Antibody Fv designs against the molecular chaperone TorD

A phenylalanine on a loop of TorD, from Thermodesulfobacteriota, is the landmark of this site, lying beside a short strand and a cluster of helices. Every structure and binding outcome described here comes from prediction, and none has been measured.

Target sequence, possibly one domain of the protein: MHQSSAVVAEQIVADRLSALLAGLAQSMDYPDLDWLTQEHWSWIKDLLDDLGWQAERQELPDTIDDDFLTALQVEYTRLFINAIPHVVAPPYGSVYLDSEGILYGPSAEKAKQFYRQQGFDLVGPNDIPDHLNHELRFVSLLLQDGRICEAEQFLRQCFHPWFGLFQDRVMGETKQPYYRVMVQLIKFFTKEEEEHDS

Starting Fv: VH: EVQLQQSGVELVRAGSSVKMSCKASGYISSSSSINWVKQRPGQGLEWIGYNYAGDSFVAYNEKFKGKTTLTVDKSSSTAYMQLRSLTSEDSAVYFCARAEIGDDGENKDYWGQGTTLTVSS VL: DIQMTQIPSSLSASLGDRVSISCRASQDINGFLNWYQQKPDGTIKLLIYFTEFLESGVPSRFSGSGSGTDYSLTISNLEQEDIATYFCQQALGVPFTFGGGTKLEIK

Folding the sequences together gives this model.
């Protein structure tokens, strides 16, 4: 005797999506050999191949070398940390949703309250709750914990209102195809779909 | 090979603090959690809390809030549990456990060998 | 907190027997139920996650089933190495509570 087929199937899908979103969040961290390994690179390439995204796959090198890593680090800093005259695409919801475009606005507070309602606090030195990578990792966490409805609610309330605007800036400004491909993958795996019994 | 190596036996005075370690073999990924579990002599298992996604998120059993602090140092792949204001009730074996979902969606679960804590008056 | 009631607390069986251990949650846990084995030397490993899925390396004589509030672990064809204490754990909500354990002995 085993549990309902629909419940099992839903959680298997959620576990796979959890792993994918965690990997994509990692791919948006500062490029570092600690995580940007040949194994992680192979995972990205295999994912693109599985999706049939050959044009995107062909824009990426087959292997990672020091020159490529340095190029990604430079572009990461330009896109997300600082650039003259302005940071190109700051990865925080408040930048896109609040009228002054400042960090730690109502979007950040909304995300923080959602985390706490689910029993979680941020720990690390980055305490801005609506940073892209925190939001993605939280969705991954909720999915892995079987909180699928809560994950959908979080995406709808805290992620979808701003991610498209962020994506548009990255797509329009990036000098590295890697970041274009990453935001396209994130969009694909976070796009709003009804999760339900089948 | 040992996937999680916990720090050794601790003998400490009541009222003091202790910080235990749990070193993972390899990088603690965004899909990993590090859980802590208490087992008093001759008793069952009690979940303390976990760090999720490396050093991003933490959750605690309410019973242990204020008593414990859970952290992860990603550069050394080491999780830590600090217990404060120790009493004899804190004497137990403490386990860490790493849970993660691999790239294929496969489950991976590993347990450390446990750290025995004895609190003396 | 979700209370987990595990029955029996101890069990004695012969080699080759089939035994079952029951675990009941105080509320519907929607299949978020794990089973762990603790050997006499104190080491712990996951046997089964999400009600029925075997962790890698776990023999197929272990199986899990259940739904809602009622779950069970079955060990078919008992072997000497199965001497251990078995724990269920709900994984639906913090705190992730364990059952009280079932000590299995081979007579």
């Amino acid at each position: 005797m085993h549990q309902s087929s629909a419940v099992v199937a839903e959680q298997i899908v959620a576990d796979r999506l959890s792993a994918l979103l965690a990997g994509l969040a990692q791919s948006m961290d500062y490029p570092d050999l600690d995580w940007l390994t040949q194994e992680h690179w192979s995972w990205i390439k295999d994912l693109l191949d599985d999706l049939g995204w050959q044009a995107e796959r062909q824009e990426l090198p087959d292997t990672i070398d020091d020159d490529f890593l340095t190029a990604l680090q430079v572009e990461y800093t330009r896109l997300f940390i600082n650039a003259i005259p302005h940071v190109v695409a700051p990865p925080y919801g408040s930048v896109y949703l609040d009228s002054e475009g400042i960090l730690y606005g109502p979007s950040a507070e909304k995300a923080k309250q959602f985390y706490r309602q689910q029993g979680f606090d941020l720990v690390g030195p980055n305490d801005i709750p609506d940073h892209l990578n925190h939001e993605l990792r939280f969705v991954s966490l909720l999915l892995q914990d079987g909180r699928i409805c809560e994950a959908e609610q979080f995406l709808r309330q805290c992620f979808h209102p701003w991610f498209g605007l962020f994506q548009d800036r990255v797509m329009g400004e990036t000098k590295q195809p890697y970041y274009r491909v990453m935001v396209q993958l994130i969009k694909f795996f976070t796009k709003e779909e009804e999760e339900h019994d089948s | 090979e040992v996937q999680l190596q916990q720090s050794g036996v601790e003998l400490v005075r009541a009222g003091s603090s202790v910080k235990m370690s749990c070193k993972a073999s390899g990088y603690i990924s965004s899909s990993s959690s590090i859980n802590w579990v208490k087992q008093r002599p001759g008793q069952g298992l009690e979940w303390i809390g976990y760090n999720y996604a490396g050093d991003s998120f933490v959750a605690y059993n309410e019973k242990f809030k204020g008593k414990t602090t859970l952290t992860v140092d990603k550069s050394s792949s080491t999780a830590y549990m600090q217990l404060r204001s120790l009493t004899s009730e804190d004497s137990a074996v403490y386990f860490c456990a790493r849970a993660e979902i691999g790239d294929d969606g496969e489950n991976k679960d590993y347990w450390g060998q446990g750290t025995t804590l004895t609190v003396s008056s | 907190d979700i209370q987990m009631t595990q029955i029996p607390s101890s069990l004695s069986a012969s080699l080759g027997d089939r035994v079952s251990i029951s675990c009941r949650a105080s509320q519907d846990i929607n299949g978020f139920l794990n089973w762990y084995q603790q050997k006499p030397d104190g080491t712990i490993k996951l046997l089964i996650y999400f009600t029925e899925f075997l962790e890698s390396g776990v023999p197929s004589r272990f199986s899990g089933s259940g739904s809602g509030t009622d779950y069970s672990l079955t060990i078919s064809n008992l072997e000497q190495e199965d001497i251990a204490t078995y724990f269920c754990q709900q994984a639906l909500g913090v705190p992730f509570t364990f059952g009280g354990g079932t000590k299995l002995e081979i007579k």

Numbering runs sequentially along each chain, not by an antibody scheme. Binder residues are marked HC (heavy chain) or LC (light chain), and unmarked residues belong to the target.

The landmark is F120, which the starting design contacts through HC Y50, HC F57 and HC A59 in CDR-H2. That loop also forms backbone hydrogen bonds with the strand from D121 to V123. CDR-H3 reaches D15 and Q144, while the light chain lies against V8, Q11, D145 and G146. Each candidate is built on the baseline, the best design so far, and compared with it.

Candidate 1 is HC F57Y/D103E. HC F57, in CDR-H2, packs among Y115, F120, L122, H134, R137, F138 and L141, and HC D103, in CDR-H3, rests against W43. Relative to the baseline, predicted binding deteriorates sharply. No reliable pose emerges, so there are no new contacts to read. The added hydroxyl may fit poorly in a snug, largely hydrophobic pocket, though the longer acid could also be responsible.

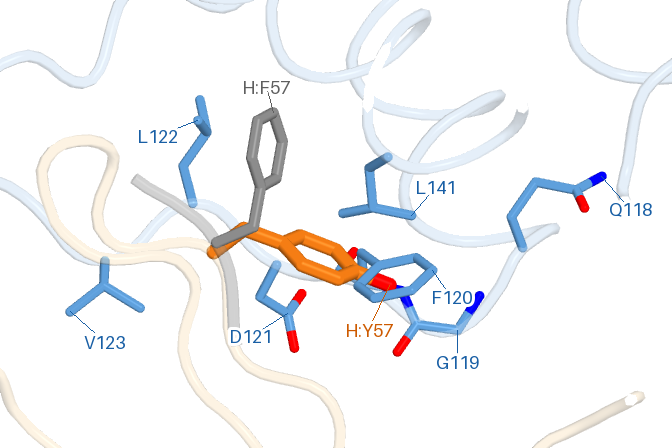
HC F57Y is laid onto the baseline pose near F120, L122 and L141, with the old side chain gray, the new one orange and target residues blue. In every panel, a dashed line is a polar contact in that particular model; the text goes by what most predictions agree on, which may be fewer bonds.

Candidate 2 is HC N51P/LC F96I. HC N51, in CDR-H2, only grazes V123, and LC F96, in CDR-L3, just reaches D145. The predicted outcome is a large loss of affinity, with no dependable placement of the Fv. Proline removes a backbone NH and could distort the loop that pairs with the target strand, while isoleucine gives up an aromatic ring beside D145. The two effects cannot be separated.

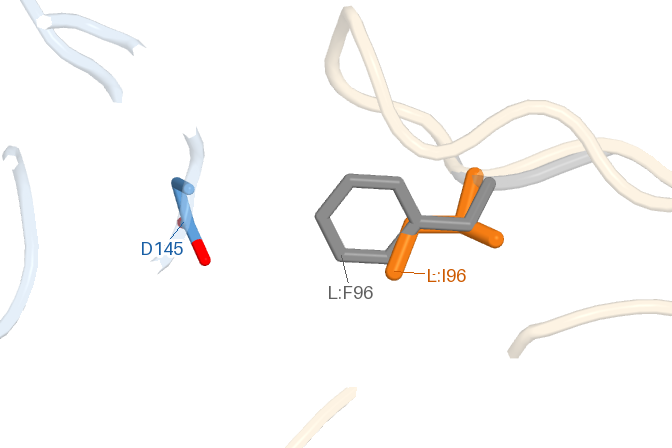
LC F96I is laid onto the baseline pose beside D145.

Candidate 3 is LC N30D. The original CDR-L1 asparagine makes glancing contact with Q3 and V7, near the target's N-terminus. Against the baseline, this variant loses heavily on predicted affinity, and its pose is uncertain. The mutation preserves size but adds a negative charge, which may be unwelcome near a surface bearing E10, D15 and D145. The faint original contacts do not explain so large an effect.

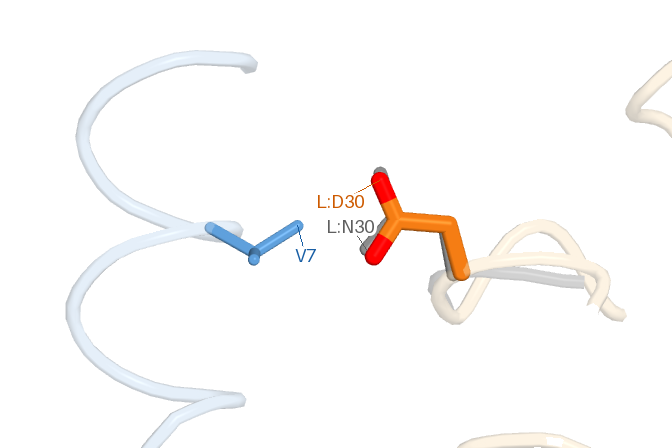
LC N30D is shown with V7.

Candidate 4 is HC D55L. This CDR-H2 aspartate has only marginal contact with V123. For the leucine variant, predicted affinity falls steeply, and the model settles on no convincing complex. Because the mutation stands alone, the position evidently matters more than its contacts suggest. The acid may support the loop's turn or complement nearby R137, and leucine could do neither in the same way.

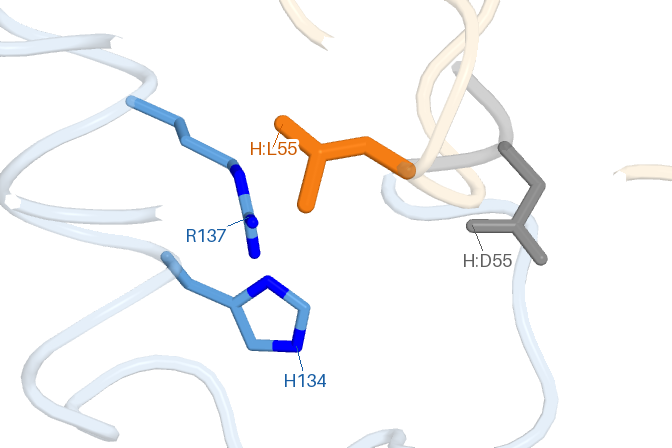
HC D55L is laid onto the baseline pose near H134 and R137.

Candidate 5 is HC S31L/D55M. HC S31, in CDR-H1, lightly touches A22 and Q144, and HC D55 again starts at the edge of V123. Modelled binding deteriorates greatly, leaving no trustworthy pose. A second hydrophobic replacement for HC D55 fits the idea that its polarity matters, but leucine may also crowd the space that the small serine occupies.

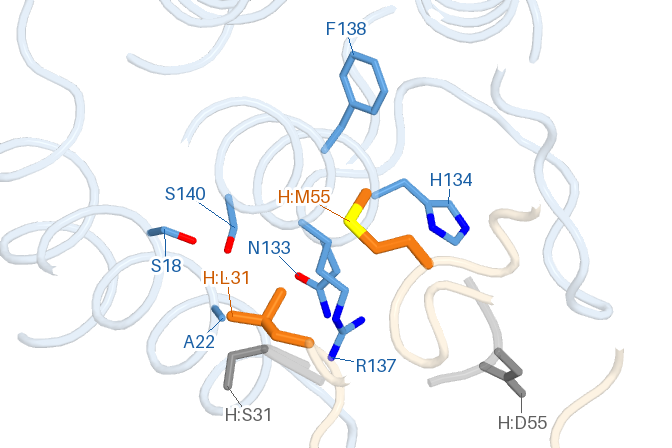
HC S31L/D55M is laid onto the baseline pose near S18, A22, H134 and R137.

Candidate 6 is HC Y27I/S56F. HC Y27, in CDR-H1, hydrogen-bonds to Q26, and HC S56, in CDR-H2, bonds backbone to backbone with V123. The prediction is a major loss of affinity, without a well-defined binding mode. Isoleucine cannot supply the tyrosine's hydroxyl. Phenylalanine keeps the backbone groups of serine, but its bulk could push the paired strands apart. Either mutation might account for the result.

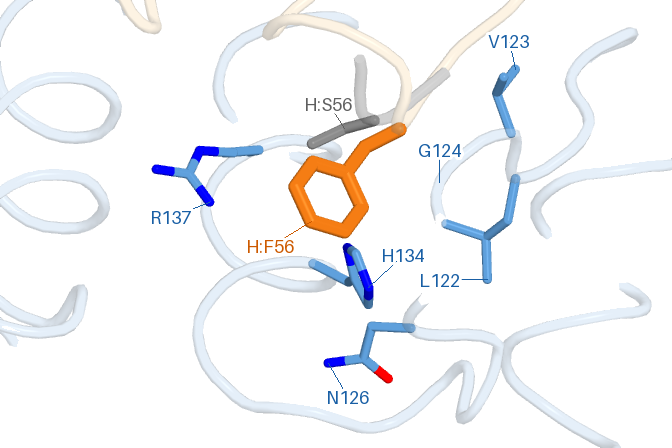
HC S56F is laid onto the baseline pose near L122, V123, H134 and R137.

Candidate 7 is HC D55V/LC G31D. HC D55 skims V123, and LC G31, in CDR-L1, skims Q3. This variant loses to the baseline by a wide margin on computed affinity, and it cannot be placed with confidence. It combines another hydrophobic substitute for HC D55 with another acid in CDR-L1, so it resembles candidates 3 and 4 without isolating either cause. Replacing glycine may also restrict the light-chain loop. The starting design remains the baseline.

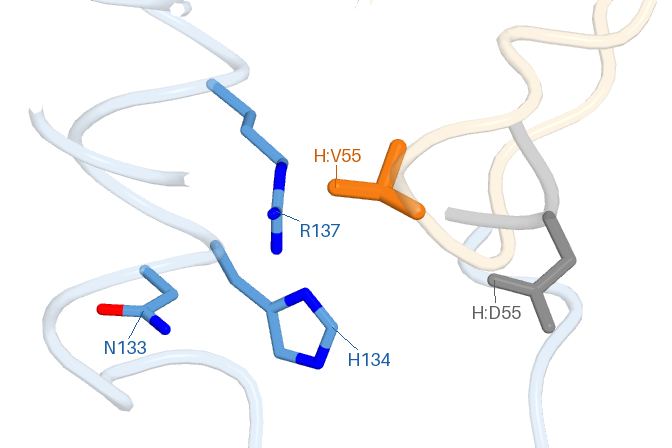
HC D55V is laid onto the baseline pose near N133, H134 and R137.

Candidate 8 is HC N107R/LC A91S. HC N107, in CDR-H3, has no consistent contact with the target, and LC A91, in CDR-L3, scarcely reaches D145. For this variant, predicted affinity rises substantially. HC R107 forms a salt bridge with D15 and a hydrogen bond to the backbone of Q144, while LC S91 makes no lasting target contact. Elsewhere, LC N30 now packs against V7 and LC F53 against I12. Arginine's reach and positive charge plausibly let it link two target helices, although neither mutation is tested alone. Both pass into the new baseline.

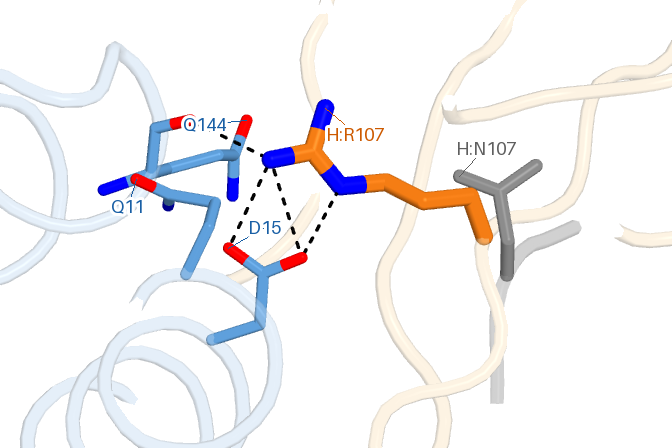
HC N107R is shown with Q11, D15 and Q144.

Candidate 9 is HC F57W. The phenylalanine occupies the pocket lined by Y115, F120, L122, H134, R137, F138 and L141. Relative to the new baseline, predicted binding deteriorates severely. Tryptophan keeps much of that packing and adds D121, but it loses R137 and L141, and HC Y27 comes away from W35. The larger ring probably cannot seat in the same way. Together with candidate 1, this suggests a pocket sized for phenylalanine, and HC F57 stays.

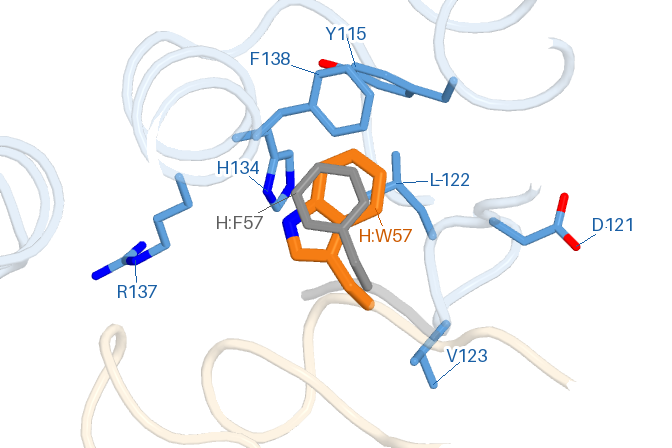
HC F57W is shown with Y115, D121, L122, H134, R137 and F138.

Candidate 10 is HC I101T/LC F32L. HC I101, in CDR-H3, packs against D15 and Q144, and LC F32, in CDR-L1, covers Q11 and G146. The predicted outcome is a clear loss of affinity, and neither mutation is kept. HC T101 still meets D15 and trades packing on Q144 for a hydrogen bond. LC L32 loses Q11 and only brushes G146, and the contact of HC Y27 with W35 disappears. Leucine may be too short to span its patch, and the new hydrogen bond may not repay the lost packing.

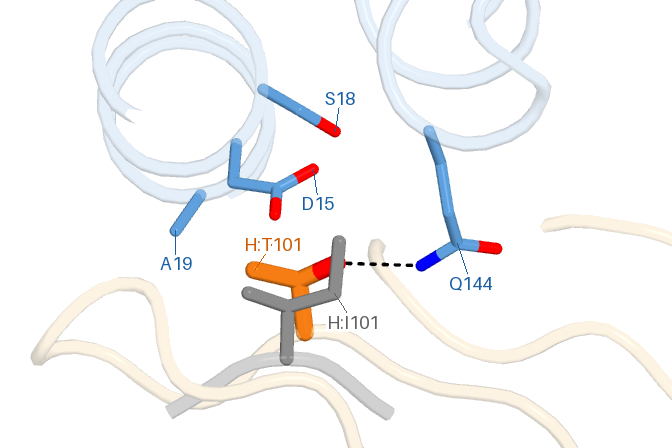
HC I101T is shown with D15, S18, A19 and Q144.

Candidate 11 is LC F96Y. The CDR-L3 phenylalanine sits at the fringe of D145. Against the baseline, the tyrosine variant wins on predicted affinity. Its hydroxyl hydrogen-bonds to D145, while HC Y50 gives up its own bond to that residue. HC Y52 gains packing and a hydrogen bond with Q144, and LC F32 gains D145, although the light-chain contacts with V7 and I12 from candidate 8 lapse. The ring seems well placed to deliver a donor to the carboxylate, something isoleucine could not do in candidate 2. LC Y96 joins the baseline.

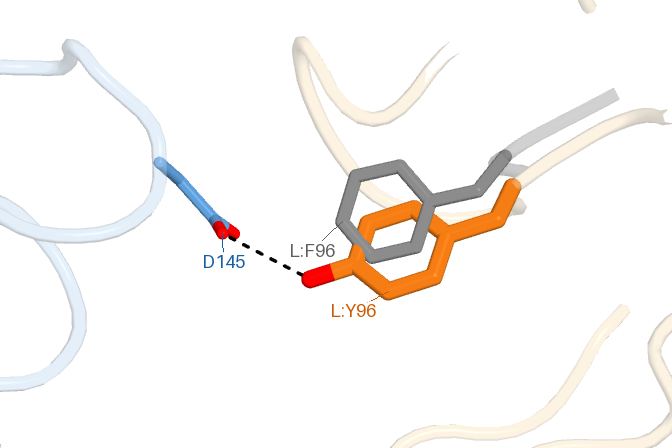
LC F96Y is shown with D145.

Candidate 12 is HC V58T/I101V. HC V58, in CDR-H2, bonds to the backbone of D121 and packs against D121 and V123, while HC I101 lies on D15 and Q144. Predicted affinity stays about level, so the baseline is unchanged. Both replacements keep these contacts, probably because they preserve the beta-branched shape. Around them, HC S30 exchanges its bond to R137 for one to the A22 backbone, HC S31 gains A19, and HC F57 loses F120, with no evident net effect.

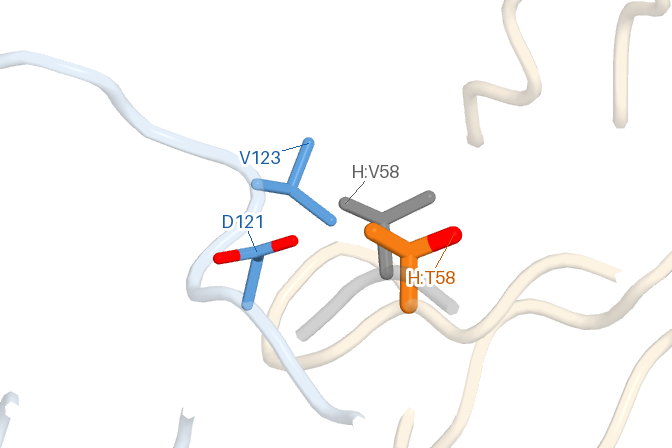
HC V58T is shown with D121 and V123.

Candidate 13 is HC S30P/LC F32M. HC S30, in CDR-H1, packs on A22 and hydrogen-bonds to R137, and LC F32 contacts Q11, D145 and G146. Relative to the baseline, modelled binding improves. HC P30 gives up the hydrogen bond but lies against A22, G23 and Q26, and LC M32 retains the phenylalanine's partners. HC I101 gains A19, and LC F50 and LC F53 gain I12, while HC Y27 leaves D34 and W35 and HC Y52 stops packing on Q144. Proline may suit the flat helix face offered by alanine and glycine, and methionine may have the reach that leucine lacked. The credit cannot be divided, and both mutations are carried forward.

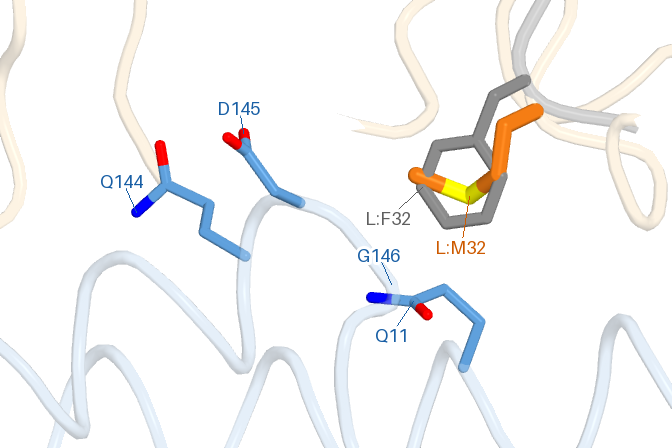
LC F32M is shown with Q11, Q144, D145 and G146.

Candidate 14 is HC D55E/R107Y. HC D55 lightly touches V123, and HC R107 holds the salt bridge to D15 and the hydrogen bond to the Q144 backbone. The predicted outcome is a large loss of affinity, so neither mutation is kept. HC Y107 finds no stable partner, and HC E55 merely grazes V123 and G124. LC M32 shifts from D145 and G146 toward V7, and HC F57 loses F120. Removing the arginine is the likeliest cause, in keeping with candidate 8, though the longer acid may contribute.

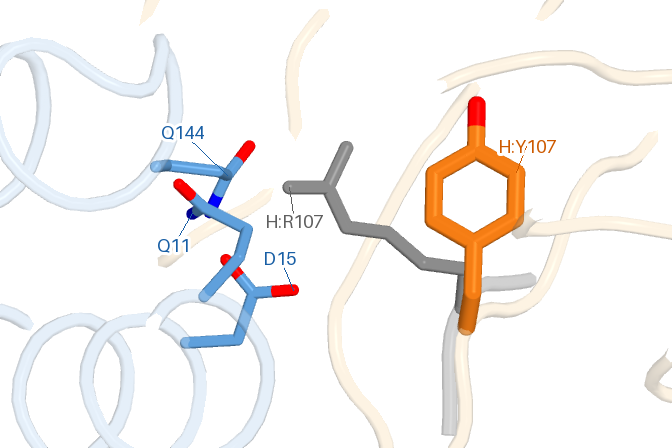
HC R107Y is shown with Q11, D15 and Q144.

The best design overall is candidate 13, which carries HC S30P/N107R and LC F32M/A91S/F96Y. Its interface is modelled with confidence, and its predicted binding is far better than that of the starting Fv.

Final Fv: VH: EVQLQQSGVELVRAGSSVKMSCKASGYISPSSSINWVKQRPGQGLEWIGYNYAGDSFVAYNEKFKGKTTLTVDKSSSTAYMQLRSLTSEDSAVYFCARAEIGDDGERKDYWGQGTTLTVSS VL: DIQMTQIPSSLSASLGDRVSISCRASQDINGMLNWYQQKPDGTIKLLIYFTEFLESGVPSRFSGSGSGTDYSLTISNLEQEDIATYFCQQSLGVPYTFGGGTKLEIK

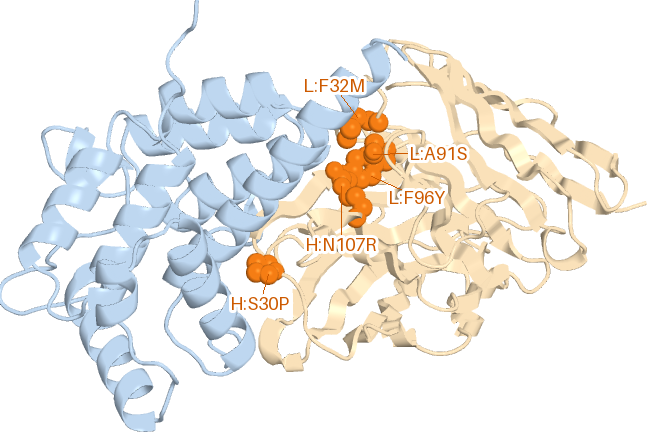
The whole final complex is shown with the target pale blue, the binder pale orange and the side chains that differ from the start as orange spheres.

On this target, the predictions favor phenylalanine at HC 57, in the pocket beside F120, and an undisturbed backbone pairing of HC 56 and HC 58 with V123 and D121. They favor polar partners for the target's acids: arginine at HC 107 for D15 and the Q144 backbone, and tyrosine at LC 96 for D145. HC Y52 adds hydrogen bonds to S140 and Q144, while LC F50 and LC F53 cover V8 and I12. On the evidence of paired mutations, proline suits HC 30, isoleucine or valine suits HC 101, and methionine or phenylalanine suits LC 32.

The predictions most directly disfavor tryptophan at HC 57, leucine in place of HC D55 and aspartate at LC 30. Other hydrophobic residues at HC 55, bulk at HC 31 or HC 56, proline at HC 51 and loss of HC R107 are also suspect, though each appears only alongside a second mutation. A residue that hardly touches TorD is not necessarily free to change.